Designing a helical binder for a Mariprofundus receiver domain

This site poses a problem of mixed chemistry: leucine, proline and phenylalanine side chains lie beside acidic ones, so a binder must cover greasy surface without stranding charges. The target is a response regulator receiver domain-containing protein from Mariprofundus, and the binder is a 93-residue miniprotein.

Target sequence: MALFHHVEDSKPLCELFSEIMRLFGHEIISFSNGLKYLEYIEDEEAACPVAVFTDIDMPVMDGYEMIEKVIGRYPNRLIVVLSAHAERGNVNEIHVFQHVDKPFQASSLEKLAKVLIAKKLSLGASADLLNV

Starting binder: NDLLDEIEVVLKKILKMMRRILNSPDFDPRDVFIYDQIANAFFFLFRRFQRLMYDDDDDDDDDEDRRRPRRQRRLGRLKRRFYRFFRRRRRRA

In silico complex, binder last:
């Protein structure tokens, strides 16, 4: 069982993502915009996720702006961007572990979660005890 | 068995999500994109459900012969329910 964070302004997509990931045995905390997410992670007792899944085109705060602030606080945080292929830019890709094109397949999420868990364990073995 | 029940619950929730989107009075191009995402997830999970129903040969042997016909009938009923939903929507379009 692993914890993931998810930032998505579409309520149906939030529900879908949560149901799929929980079915795969994972725990999800979802946020409707980037500002709410940033407020959550400012709490020192906020749970440390394996990775953060986020949309880019969100109201209130641009997803890349959110990513920049997340990485500024947690430089090793794994970020997965869920975006339409035509919206991919080369700016700020240095902070993104992986882009996933929309519409994405549930099988791709299952495989990616396993990859993210393995990567997180590798990073934890070398450096990071902060949010434990 | 627990996994099959969990997948079936999720499939029913997904079908409900799809119904809510199609019945929205403000259906727009963004809703089509969201609907397609949800539908892809439905078909992936449904195929996984089918595989588990057919490939469950490693159960305990006490009630194995009796459980196989029940599982196939359960799958058949579920399959017809979901296909009827999709056929009905296509015919109206």
């Amino acid at each position: 069982m692993a914890l993931f964070h998810h930032v998505e302004d579409s309520k149906p997509l939030c529900e879908l993502f949560s149901e799929i990931m929980r079915l795969f045995g994972h725990e999800i905390i979802s946020f409707s915009n980037g500002l709410k997410y940033l407020e959550y992670i400012e709490d020192e007792e906020a749970a440390c996720p394996v990775a953060v899944f986020t949309d880019i085109d969100m109201p209130v705060m641009d997803g890349y702006e959110m990513i920049e602030k997340v990485i500024g606080r947690y430089p090793n945080r794994l970020i997965v961007v869920l975006s339409a292929h035509a919206e991919r830019g080369n700016v700020n890709e240095i902070h993104v572990f992986q882009h996933v094109d929309k519409p994405f397949q549930a099988s791709s999420l299952e495989k990616l979660a396993k990859v993210l868990i393995a990567k997180k364990l590798s990073l934890g073995a070398s450096a990071d005890l902060l949010n434990v | 068995n627990d996994l099959l029940d969990e997948i079936e619950v999720v499939l029913k929730k997904i079908l409900k999500m799809m119904r809510r989107i199609l019945n929205s009075p403000d259906f727009d191009p963004r809703d089509v994109f969201i609907y397609d995402q949800i539908a892809n997830a439905f078909f992936f999970l449904f195929r996984r459900f089918q595989r588990l129903m057919y490939d469950d040969d490693d159960d305990d042997d006490d009630d194995e012969d009796r459980r196989r016909p029940r599982r196939q009938r359960r799958l058949g009923r579920l399959k017809r329910r979901f296909y009827r939903f999709f056929r009905r929507r296509r015919r109206r379009a």

Every structure and outcome here comes from computation, and no affinity is measured. At the start, the binder's first helix lies along target Glu15, Leu16, Glu19 and Leu23, while its second reaches Leu13, Phe24 and the stretch from Pro103 to Glu110. Each mutant is built on and compared with the template, the best design so far. Replacements always belong to the binder.

Should I worry that Ile21Val and Asn40Leu might wreck binding?

Result: No, predicted binding improves greatly, and this mutant becomes the template. Ile21 in the first helix only grazes target Pro12, and Asn40 in the second only grazes target Pro103. Val21 and Leu40 each settle against their proline, and binder Phe33 and Asp36 gain contacts, although Ile38 loosens from target Leu16. Nonpolar cover for the proline rings plausibly helps, but the replacements cannot be credited separately.

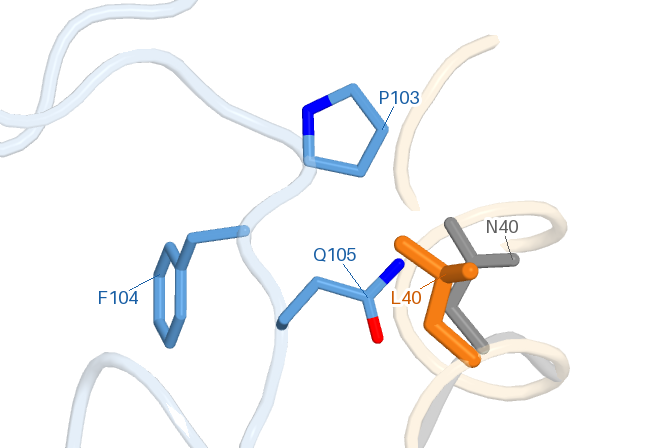
Asn40Leu near Pro103, Phe104 and Gln105, with the old side chain gray, the new one orange and target residues blue. Here and below, any dashes link polar atoms that lie close in one sampled model; a bond that most other predictions lack is treated as absent in the text.

Are Ile7Met and Asp36Tyr tolerated without loss of affinity?

Result: No, predicted affinity falls sharply. In the template, Ile7 rests on target Leu23 and Asp36 on target Pro103. The mutant has no reliable bound structure, so crowding by the large tyrosine is only a guess.

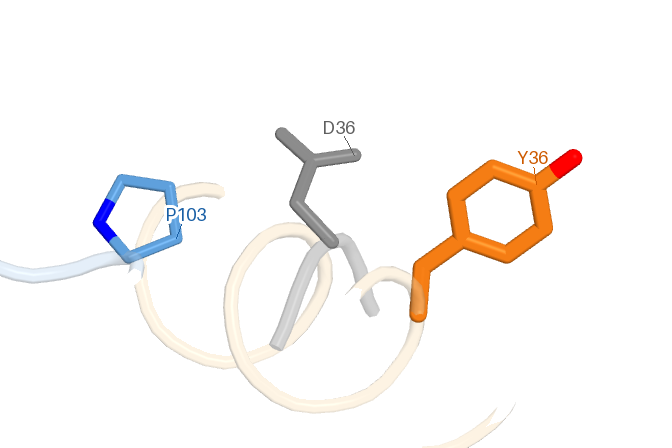
Asp36Tyr beside target Pro103.

Which direction does binding move with Leu3Phe, Ile7Pro and Arg48Met?

Result: Steeply downward in the prediction, with no dependable placement. Leu3 only brushes target Leu23, but proline could distort the first helix where Ile7 meets that leucine. Methionine also cannot keep the salt bridge from Arg48, in the second helix, to target Glu110.

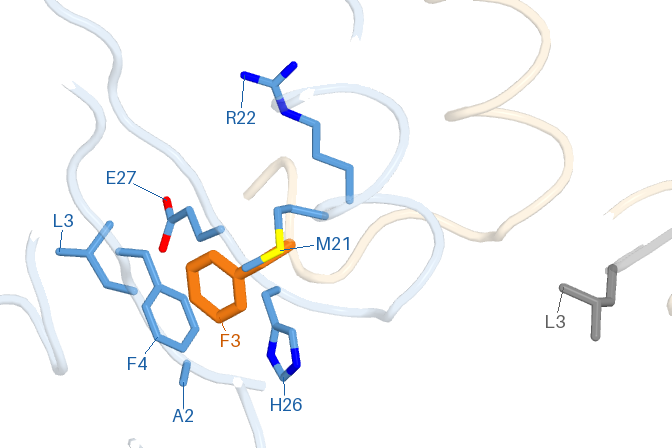
Leu3Phe laid onto the template's pose, near target Phe4, Met21 and Arg22.

Is there reason to fear Leu3Glu, Phe33Ala and Leu40Ile?

Result: No, modelled binding stays about level, and the template stands. Glu3 has no steady partner, and Ala33 gives up the phenylalanine's contacts with target Leu13, Ala84 and Lys102. Ile40 keeps target Pro103 and adds Gln105, while binder Ile38 regains target Leu16. The Phe33 ring seems dispensable, unless these gains mask its loss.

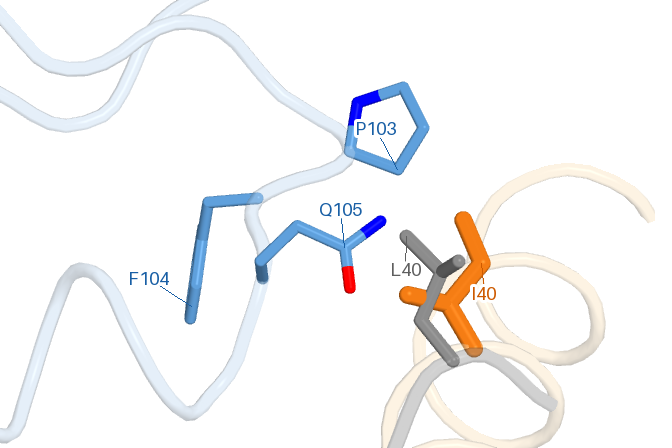
Leu40Ile beside target Pro103, Phe104 and Gln105.

Does affinity survive Phe33Asp, Leu45Ile and Arg48Tyr?

Result: No, the predicted loss is large. Asp33 and Tyr48 find no steady partners, so the ring contacts and the bridge to target Glu110 disappear. Ile45 keeps target Leu23 but loses Ile20. Since alanine is tolerated at 33, the missing ring alone is an unlikely explanation.

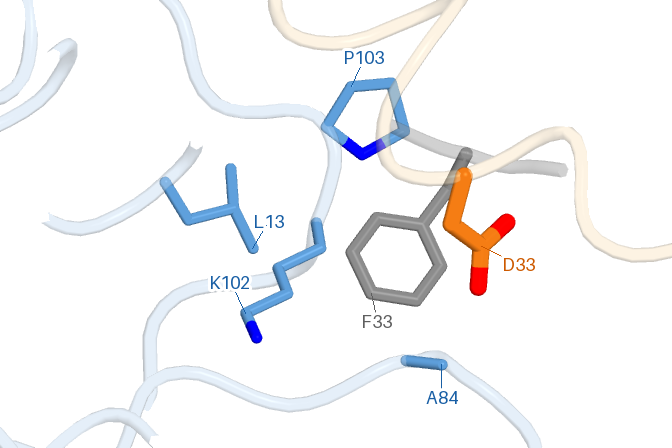
Phe33Asp near target Leu13, Ala84, Lys102 and Pro103.

Which way does binding go with Glu6Ile, Ile14Glu and Arg48Val?

Result: Far downward in the model, which cannot place the binder reliably. Glu6 hardly reaches target Leu23, but Ile14 lies against target Leu16, where a charge is probably unwelcome. Valine at 48 also forfeits the salt bridge.

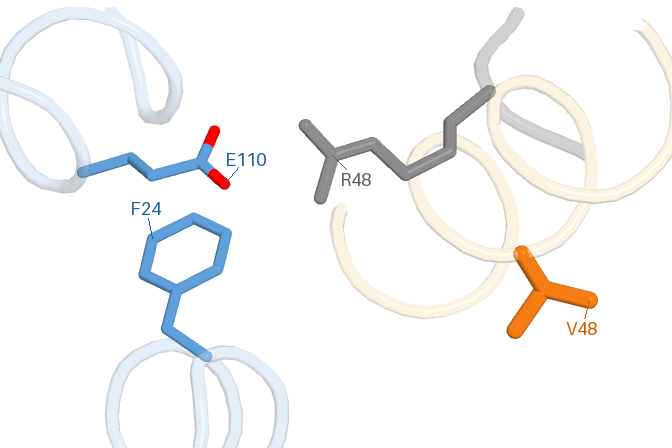
Arg48Val laid onto the template's pose, near target Phe24 and Glu110.

Might Val10Ile, Leu40Val and Leu45Lys ruin binding?

Result: Yes, binding is predicted to worsen greatly, and the bound arrangement becomes uncertain. Val10 skims target Glu19 and Leu23, and Leu40 covers Pro103. The likeliest trouble is Lys45, which brings a charge to where leucine meets nonpolar target Ile20 and Leu23.

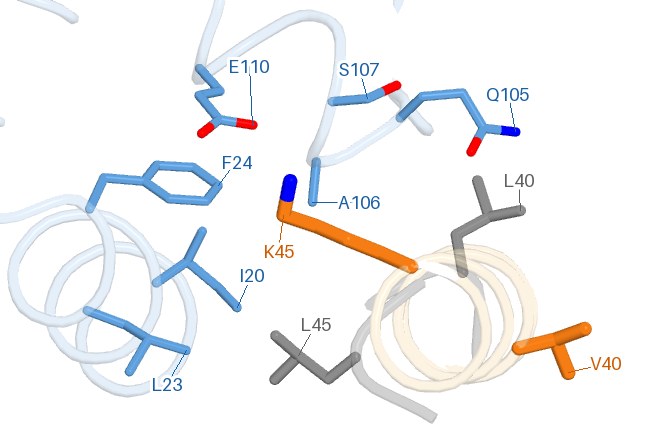
Leu45Lys and Leu40Val laid onto the template's pose, near target Ile20, Leu23 and Gln105.

Can the binder take Gln37Trp, Ile38Thr and Leu40Asn without losing affinity?

Result: No, computed affinity drops heavily, with no trustworthy complex. Gln37 fits against target Leu13, Pro103 and Phe104 and hydrogen-bonds to the Phe104 backbone, an arrangement that bulky tryptophan is unlikely to reproduce. The other replacements put polar groups near target Leu16 and Pro103.

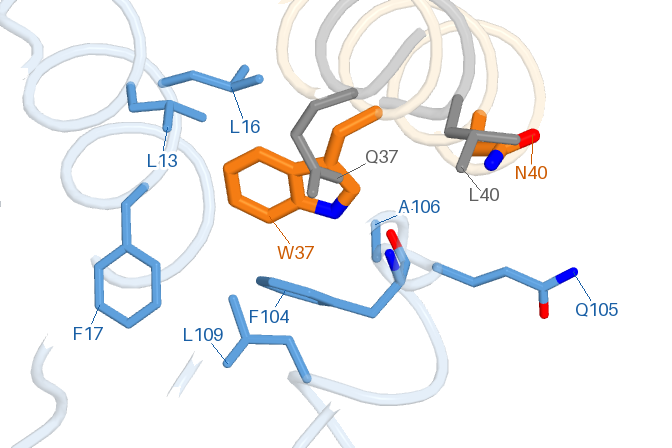
Gln37Trp and Leu40Asn near target Leu13, Leu16 and Phe104.

Where does binding move with Asp36Asn, Gln72Arg and Tyr83Arg?

Result: Essentially nowhere in the prediction, so the template stays. Asn36 lets go of target Pro103, and binder Phe33 leaves target Leu13 as Ile38 gains Leu16. Positions 72 and 83, in the third helix, have no steady target contact before or after.

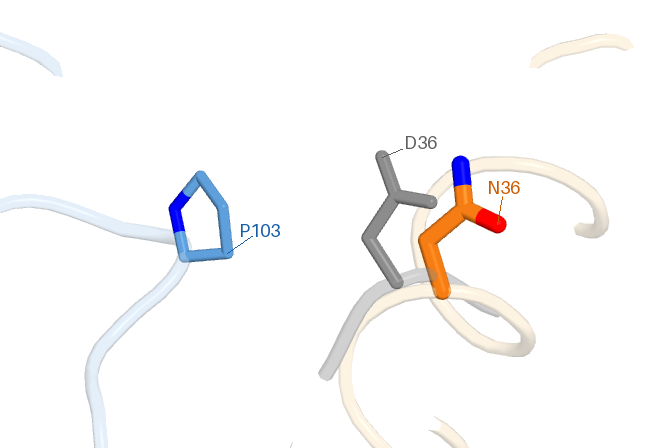
Asp36Asn beside target Pro103.

Should Leu3Val, Leu40Val and Phe44Ile worry me?

Result: Yes, predicted binding worsens. Val3 loses a marginal contact, and Val40 still touches target Pro103. Phe44 spans target Phe24, Ala106 and Ser107, whereas Ile44 reaches only Gln105, and binder Phe33 and Asp36 lose contacts too. That patch may need a broad aromatic ring.

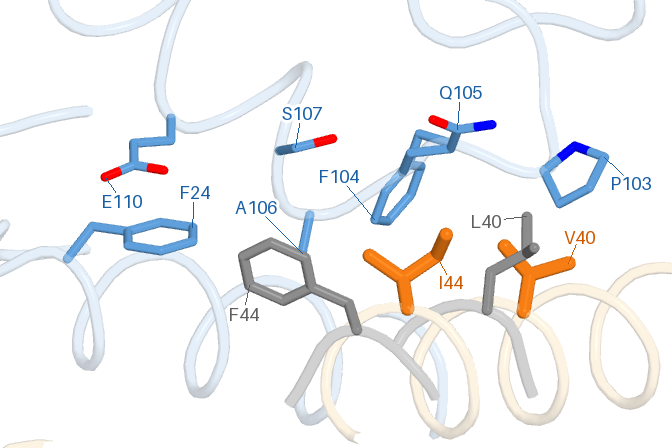
Phe44Ile and Leu40Val near target Phe24, Pro103, Gln105 and Ala106.

Are Glu6Val and Phe33Trp accepted at no cost in affinity?

Result: No, the modelled cost is large, and no reliable complex emerges. Tryptophan may be too big for the space by target Leu13, Ala84 and Lys102. However, both mutants that remove Glu6 fare badly, so its faint contact with target Leu23 does not rule it out.

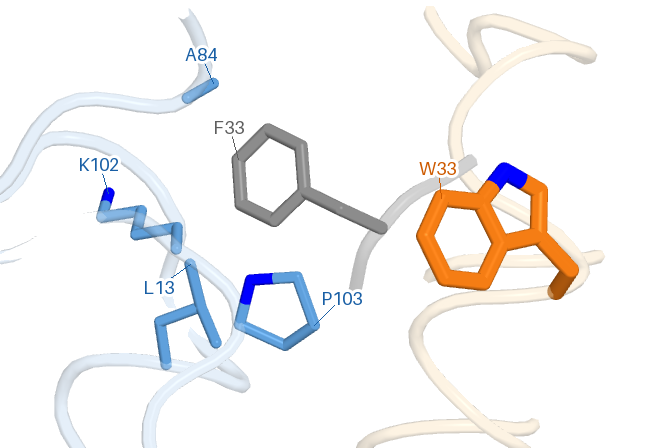
Phe33Trp laid onto the template's pose, near target Leu13, Ala84 and Lys102.

How does binding shift with Lys13Arg, Arg30Glu and Ile38Val?

Result: Downward, by prediction. Arg13 preserves the lysine's salt bridge to target Glu19, Val38 sits more firmly on target Leu16, and loop position 30 has no steady partner either way. Binder Phe33 and Asp36 slip off target Leu13 and Pro103, but similar slips are tolerated elsewhere, so the contacts leave the decline unexplained.

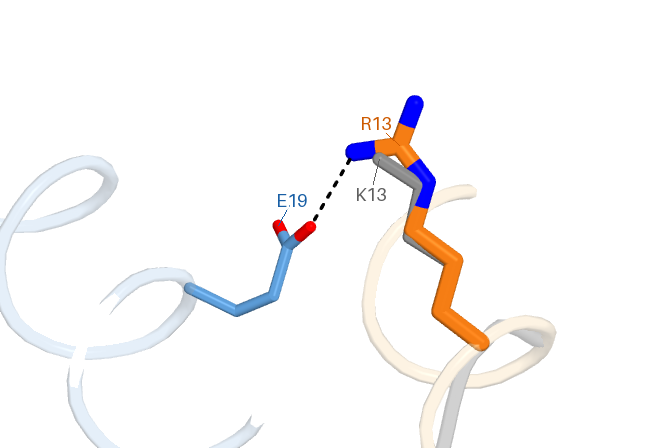
Lys13Arg beside target Glu19.

Could Lys13Tyr, Gln37Trp and Arg48Lys spoil binding?

Result: Yes, predicted binding is far weaker and the placement doubtful. Tyrosine cannot form a salt bridge with target Glu19, and tryptophan again threatens the hydrogen bond to target Phe104. Lys48 keeps its charge, but this mutant cannot show whether lysine would serve.

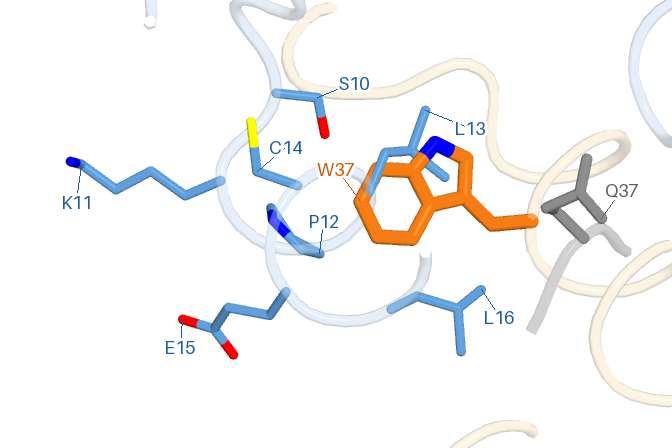
Gln37Trp laid onto the template's pose, near target Pro12, Leu13 and Leu16.

Is affinity preserved with Leu3Met, Leu15Ala and Phe46Val?

Result: Yes, predicted affinity even improves, and this mutant becomes the template. Met3 grazes target Leu23 just as leucine does, and positions 15 and 46 make no steady target contact. Binder Ala41 gains target Ile20 while Phe33 loses Leu13. Smaller side chains may let the helices settle differently, though the contacts do not establish why.

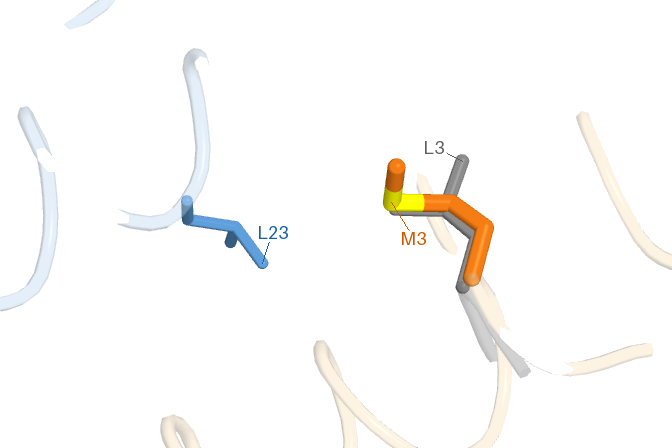
Leu3Met beside target Leu23.

Which direction does binding take with Met17Leu, Asp60Gly and Tyr83Arg?

Result: Upward in the prediction, making this the template. In the first helix, Met17 touches target Pro12, Glu15 and Leu16, whereas Leu17 keeps only the nonpolar pair, which may suit it well. Loop position 60 and position 83 lack steady target contacts, but indirect contributions remain possible.

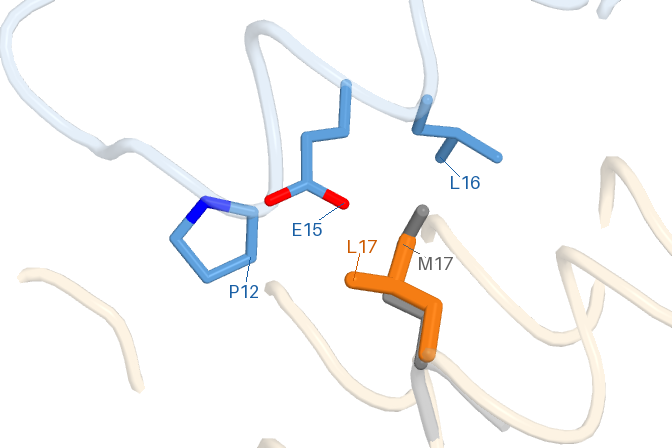
Met17Leu near target Pro12, Glu15 and Leu16.

Need I worry about Ile38Leu and Asp56Val?

Result: Yes, computed binding weakens. Leu38 presses on target Leu16, which isoleucine only grazes, and loop position 56 remains without a partner. Binder Val10 gains target Glu19, but Leu17 loses Leu16, Ile34 loses Pro12 and Asp36 loses Pro103. One closer contact may come at the expense of its neighbours.

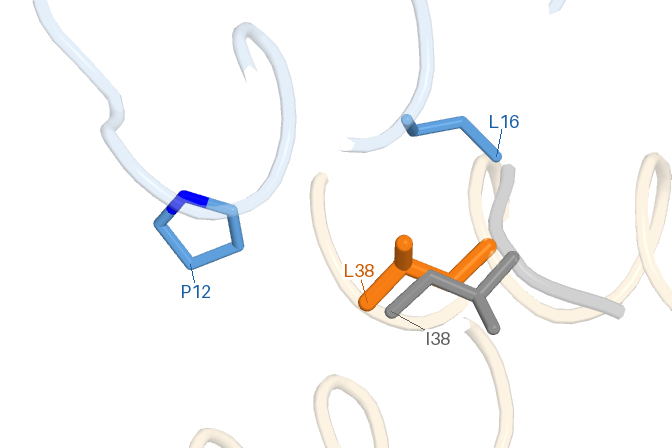
Ile38Leu near target Pro12 and Leu16.

Does affinity hold with Ile14Lys, Ile34Val and Gln37Met?

Result: No, it is predicted to fall steeply, leaving no credible placement. Lys14 brings charge to target Leu16, valine shortens the side chain covering target Pro12 and Leu13, and methionine lacks the amide that bonds to target Phe104. Any of these could contribute.

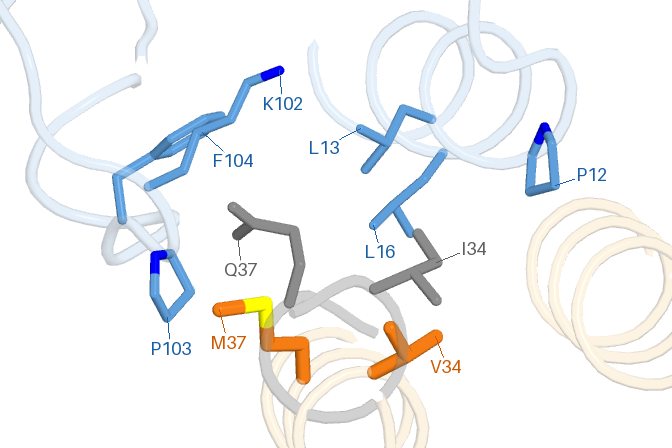
Gln37Met and Ile34Val laid onto the template's pose, near target Pro12, Leu13 and Phe104.

Where does binding head with Leu17Arg, Arg30Lys and Arg48Trp?

Result: Far downward in the model, with the complex unresolved. Arginine introduces charge where Leu17 covers target Pro12 and Leu16. Arg30 pairs with target Asp9 in this template, which lysine might still manage, but tryptophan cannot replace the bridge to target Glu110.

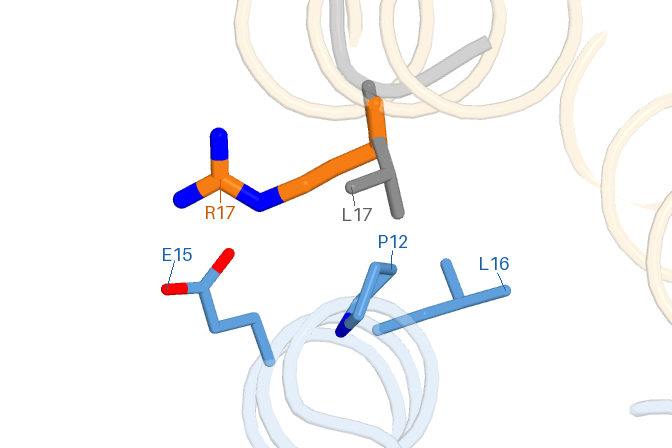
Leu17Arg near target Pro12, Glu15 and Leu16.

The best design carries Leu3Met, Leu15Ala, Met17Leu, Ile21Val, Asn40Leu, Phe46Val, Asp60Gly and Tyr83Arg. Its interface is confidently modelled, and its predicted binding is far better than at the start.

Final binder: NDMLDEIEVVLKKIAKLMRRVLNSPDFDPRDVFIYDQIALAFFFLVRRFQRLMYDDDDDGDDDEDRRRPRRQRRLGRLKRRFRRFFRRRRRRA

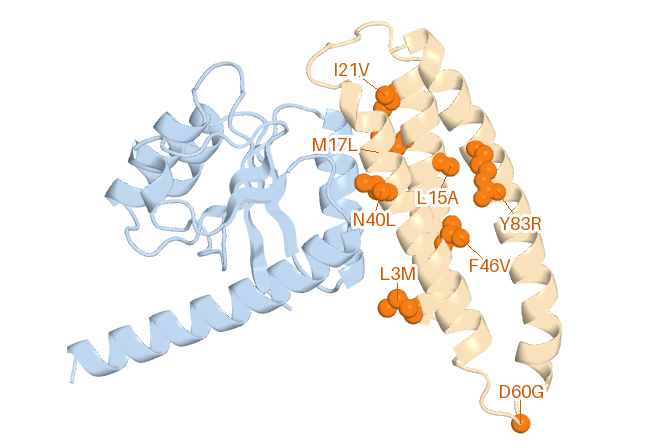
The final complex, with the target pale blue, the binder pale orange and side chains that differ from the start as orange spheres.

For this target, the predictions favor aliphatic binder side chains over the greasy patches: Ile7 and Leu45 on target Leu23, Ile14 and Leu17 on Leu16, Val21 and Ile34 on Pro12, and leucine or isoleucine at 40 on Pro103. They also favor keeping aromatic Phe44 against target Phe24 and the Gln37 amide at the Phe104 backbone. Around this core, binder Lys13, Arg20, Arg30 and Arg48 pair with target Glu19, Glu15, Asp9 and Glu110, respectively.

The predictions disfavor mutants with charge at binder positions 14, 17 or 45, proline at 7, tryptophan at 33 or 37, or any tested replacement of Arg48. Because the replacements always come in groups, these preferences are inferences and do not isolate any single residue.